Side-chain recognition between a minibinder and a 16S rRNA methyltransferase

The target was the bacterial 16S rRNA (cytidine(1402)-2'-O)-methyltransferase, which methylates a ribose in the small ribosomal subunit.

Target sequence: MLYIVATPIGNLDDLSLRQAKTLATSDIILAEDTRSAQTLLEAIRNRFSITVTCSAVWSYYKEKEFQKLPEIVDLLKQDKNISLISDAGTPLVSDPGYLLVKSCIQRNIPITVIPGPSAITTALVYSGFNPQEHMFFGFFPKKEGQLLQLIDRLKQIKTIFPDMVFVFYESPLRIVKTLQLINQLECGFEIVICREMTKKFEEIVRGPIDELIKRDYKGEITVVIK

Starting binder, 84 residues: MTPFEELPPEDQHTVRRRQARHEEALRKMAEKLEDGRRRGLPPEEMAELEQESEEFNRNYAREIAEDGEFYLDALERARARRAQ

The site on the target was largely helical. Its nonpolar residues, including F66, L69, P70, V73 and L99, lay among charged ones such as K62, E63, D74 and R107, and a loop contributed K142 and K143. The binder met this surface mainly with two helices.

All structures and binding effects described here were computed, not measured. Each design was made from, and compared with, the best one so far, called the parent.

Design 1. V15→L enlarged a valine in the binder's first helix that only grazed target F66. In essence, the edit pushed predicted binding sharply downward, and the parent was kept. The variant could not be placed reliably on the target, perhaps because leucine needed more room than was available beside the ring.

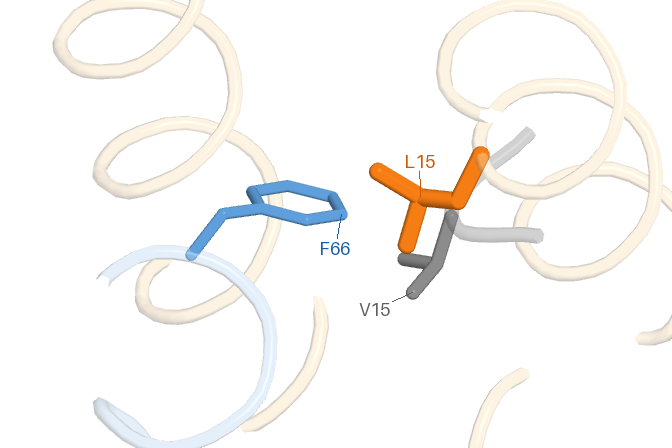
V15→L beside target F66, with the old side chain in gray, the new one in orange and the target residue in blue. In every panel, a dashed line is a polar contact in that particular model; the text goes by what most predictions agree on, which may be fewer bonds.

Design 2. E50→M replaced a second-helix glutamate that rested against target K142. In simulations of the complex, the variant was predicted to bind less favorably than the parent and was dropped. Methionine lay against target Q146 instead, and binder Q19 lost contact with target Q67. An acidic side chain may have suited this spot by the lysine-bearing loop better.

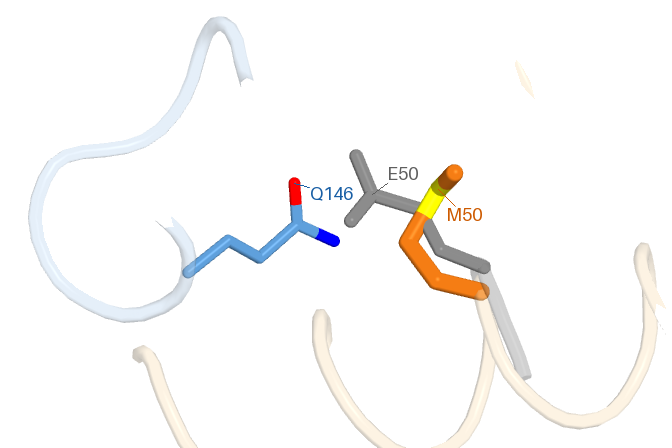
E50→M near target Q146, with the parent superimposed on the new pose.

Design 3. L72→E changed a second-helix leucine nestled among target L69, P70, V73 and R107. With this edit in place, the binder was predicted to hold the target far more loosely, so leucine stayed. No dependable pose emerged. Pairing with R107 probably could not repay the cost of stripping water from a carboxylate in a mostly nonpolar pocket.

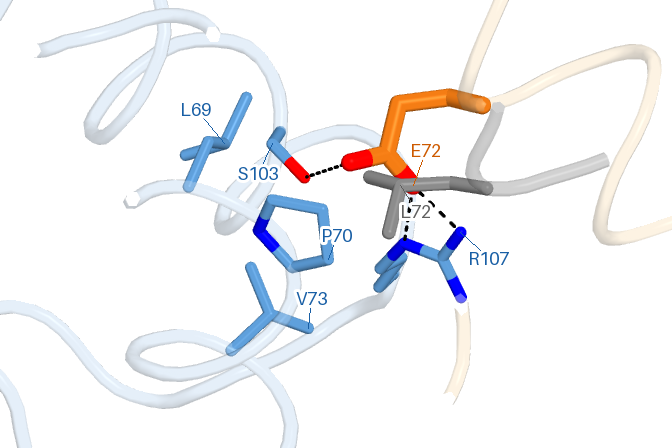
L72→E among target L69, P70, V73, S103 and R107.

Design 4. I64→A + L72→I shortened a second-helix isoleucine touching target F66 and L99, and moved the branch point of the leucine beside target L69 and V73. The computed outcome, relative to the parent, was a large loss, and neither edit was kept. The binding geometry was unresolved. Lost nonpolar surface, an ill-fitting branch or both could have been responsible.

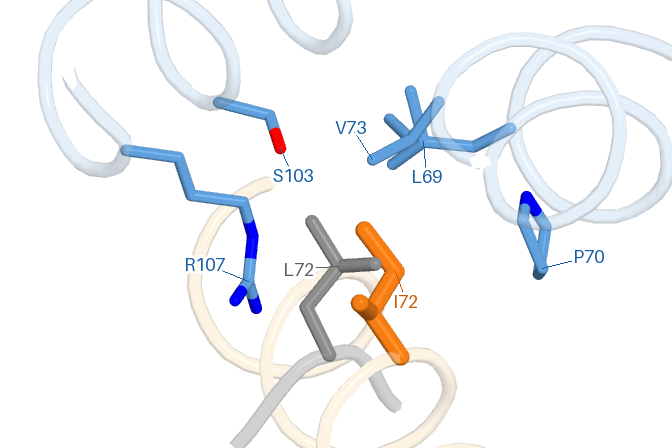
L72→I, one of the paired edits, among target L69, P70, V73, S103 and R107.

Design 5. G68→I added a side chain where the second helix passed lightly over target F66, L69 and L99. The edit drove modelled binding steeply down, and glycine remained. No convincing complex formed. Glycine's sparse contacts may have marked a close approach of the backbone, with no cavity to fill.

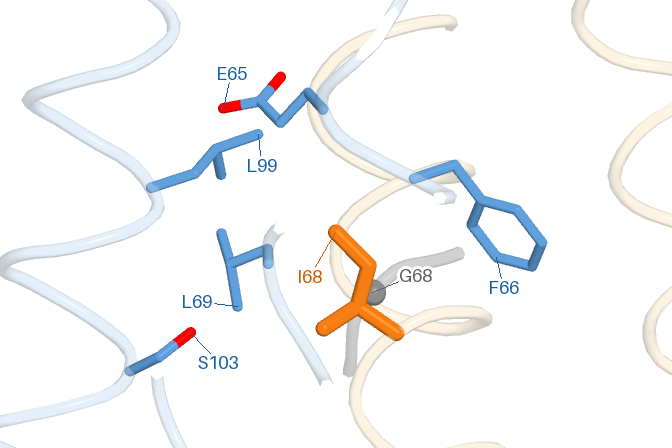
G68→I facing target E65, F66, L69, L99 and S103.

Design 6. L72→F put an aromatic ring in place of the leucine that met target L69, P70, V73 and R107. The variant was computed to bind much less favorably than the parent and was set aside. Its placement was uncertain. Since phenylalanine is also hydrophobic, size or shape was the likely obstacle.

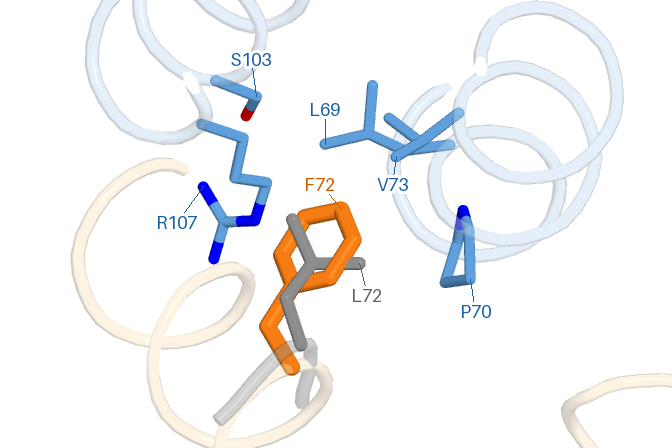
L72→F with target L69, P70, V73, S103 and R107.

Design 7. E54→I removed a second-helix glutamate that formed a salt bridge with target K142. So edited, the binder was expected to bind about as before, and the parent stood. Isoleucine found no lasting partner, and binder Q19 no longer touched target Q67. The bridge apparently added little net stability, as is common for ion pairs exposed to water.

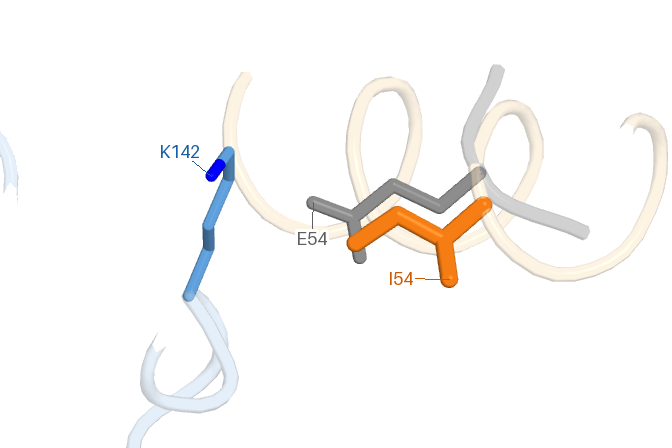
E54→I near target K142.

Design 8. E23→L replaced a first-helix glutamate that just brushed target E63. Against the parent, the predicted outcome was a gain, and this design became the new parent. Leucine settled against E63, although binder Q19 again lost target Q67. The edit plausibly relieved repulsion between two acids while covering the aliphatic part of the target side chain.

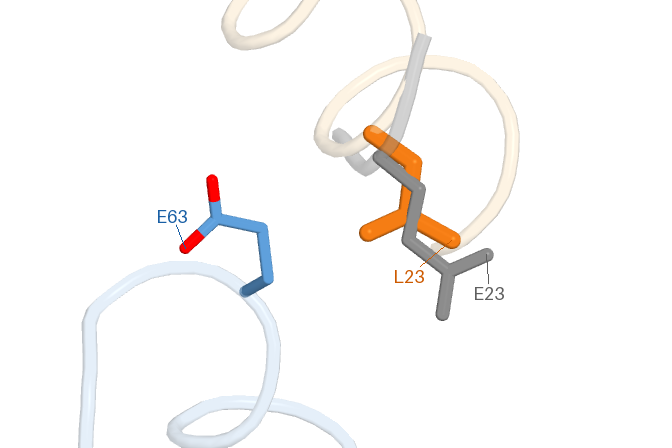
E23→L beside target E63.

Design 9. L72→N exchanged the leucine lodged against target L69, P70, V73 and R107 for a small amide. Put simply, it sent predicted binding far lower and was discarded. There was no trustworthy pose to inspect, but the result suggested that the pocket disfavored a polar group even without a charge.

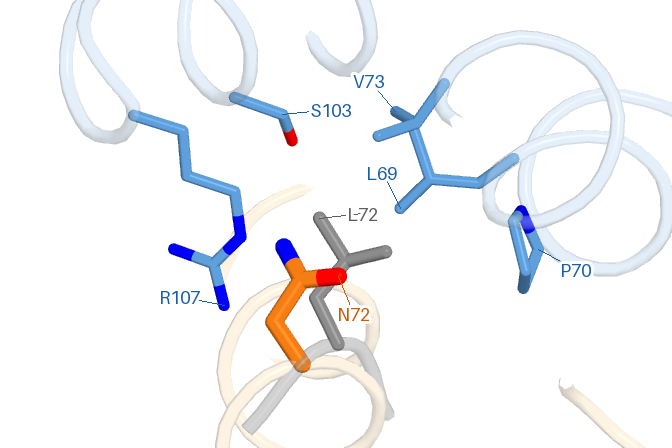
L72→N among target L69, P70, V73, S103 and R107, with the variant overlaid on the parent's pose.

Design 10. L23→R + Y71→K changed the leucine touching target E63 and a second-helix tyrosine lying against target F66 and P70. In the modelled complex, the variant bound far less favorably than the parent, which was retained. No clear arrangement was found. Losing the tyrosine's aromatic packing was a plausible cause, but its effect could not be separated from that of the arginine.

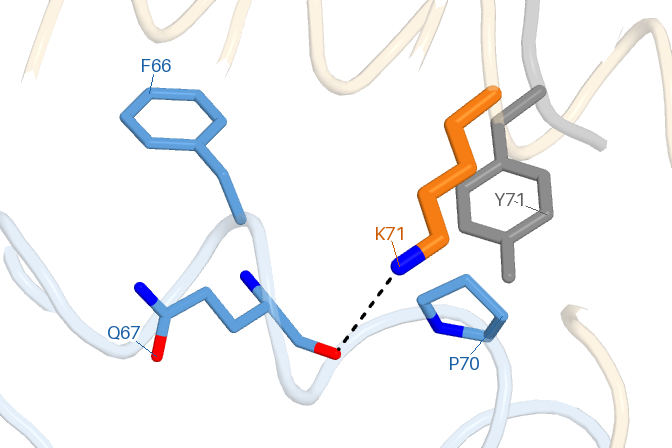
Y71→K, one of the paired edits, near target F66, Q67 and P70.

Design 11. N57→D + A65→V altered two second-helix residues, an asparagine hydrogen-bonded to target K62 and an alanine touching target K102. Once both were in place, the binder was predicted to grip the target more tightly, and both were carried forward. D57 formed a salt bridge with K62, while V65 kept K102 and also reached target Y98 and L99. Charge pairing, broader packing or both may have supplied the gain.

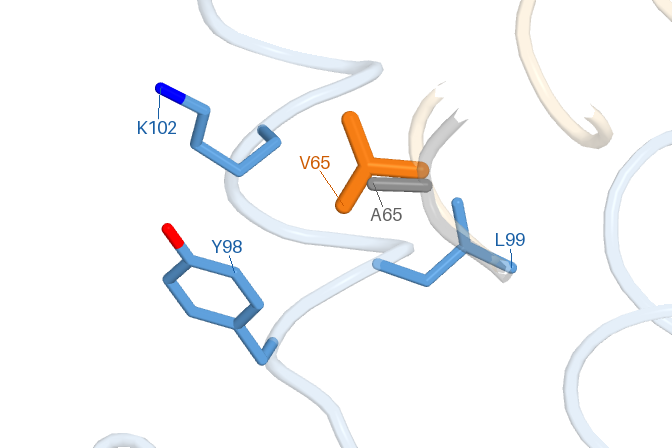
A65→V, one of the paired edits, facing target Y98, L99 and K102.

Design 12. D73→N neutralized a second-helix aspartate that was ion-paired with target R107. The computed outcome was a wash, leaving the parent unchanged. Asparagine made a hydrogen bond to the same arginine, which seemingly served about as well as the salt bridge.

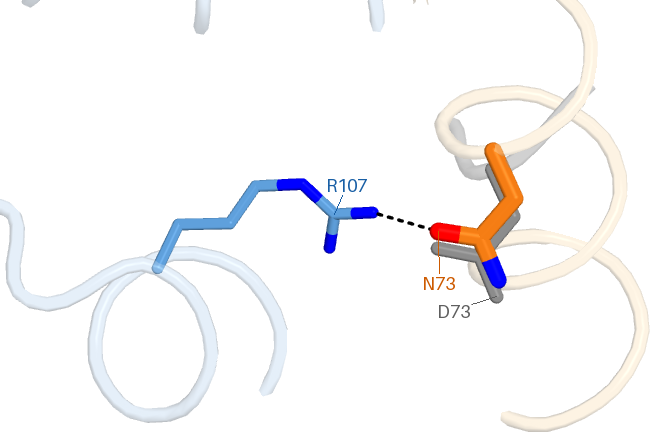
D73→N beside target R107.

Design 13. L72→V shortened the leucine that spanned target L69, P70, V73 and R107. The edit moved predicted binding downward and was not kept. Valine still touched L69 and R107 but lost P70 and V73, suggesting that it had suitable chemistry and too little reach.

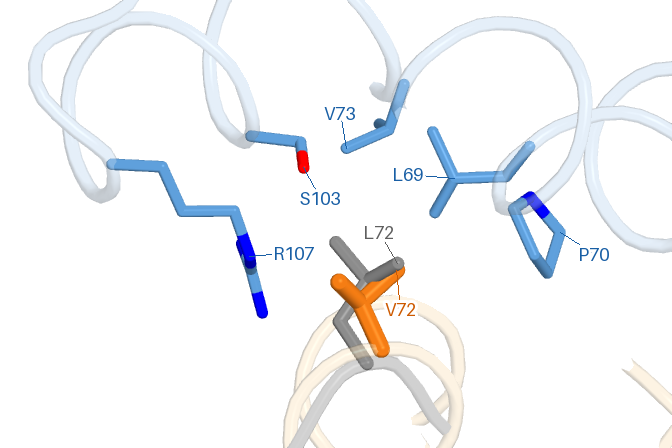
L72→V among target L69, P70, V73, S103 and R107.

Design 14. R18→M replaced a first-helix arginine that leaned on target F66. In simulation, the variant was predicted to bind more favorably than the parent and took its place. Methionine kept the F66 contact, and binder A61 came to rest against target V93. A flexible, uncharged side chain probably made a better neighbor for the ring, and may have let the second helix settle slightly differently.

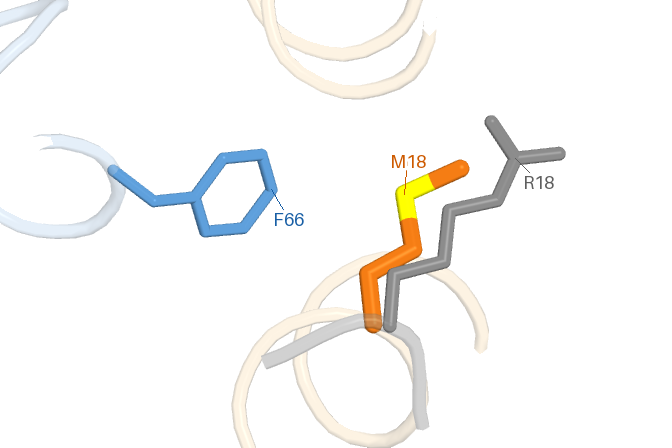
R18→M beside target F66.

Design 15. P3→E + G68→D put acids in place of a proline in the binder's N-terminal loop, which touched target P70, and the glycine that skimmed target F66, L69 and L99. Compared with the parent, the predicted result was a heavy loss, and both edits were rejected. The variant had no well-defined pose. Crowding at position 68 would agree with the isoleucine result there, although burying a charge or losing the proline could also have mattered.

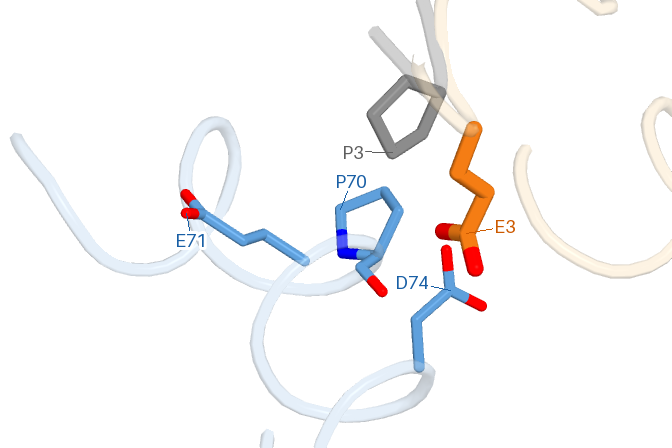
P3→E, one of the paired edits, near target P70, E71 and D74, with the variant overlaid on the parent's pose.

The best overall was design 14, which carried R18→M + E23→L + N57→D + A65→V. Its predicted binding was far better than that of the starting binder, and its interface was modelled with confidence.

Final sequence: MTPFEELPPEDQHTVRRMQARHLEALRKMAEKLEDGRRRGLPPEEMAELEQESEEFDRNYAREIVEDGEFYLDALERARARRAQ

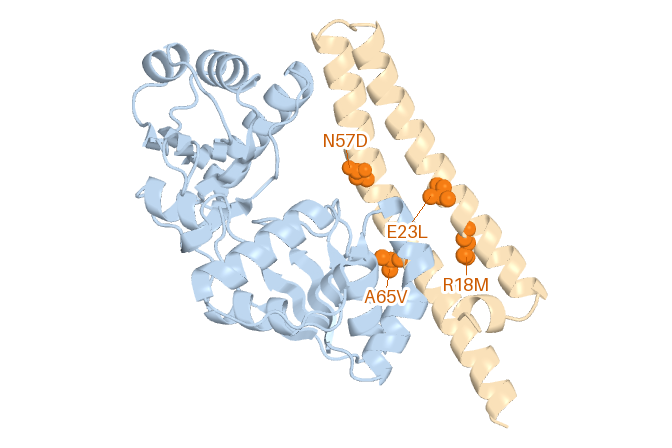
The whole final complex, with the target in pale blue, the binder in pale orange and the side chains that differ from the start as orange spheres.

Taken together, the predictions favored a closely fitted nonpolar center. Target F66 was surrounded by binder V15, M18, Q19, H22, I64, D67 and Y71, with methionine preferred to arginine at position 18. The pocket formed by target L69, P70, V73 and R107 favored leucine at binder position 72 over acidic, polar, aromatic and shorter replacements. Extra bulk at V15 or G68 was best avoided, however light their original contacts looked. Binder P3, I64 and Y71 were prudent to keep, though each was changed only alongside another edit.

Around that center, the predictions favored leucine over glutamate at binder position 23, opposite target E63. They also favored, as a pair, an aspartate at 57 facing target K62 and a valine at 65 facing target Y98, L99 and K102. Glutamate was preferred to methionine at binder position 50, by target K142, whereas the salt bridges of binder E54 and D73 could each be given up with little change in predicted binding.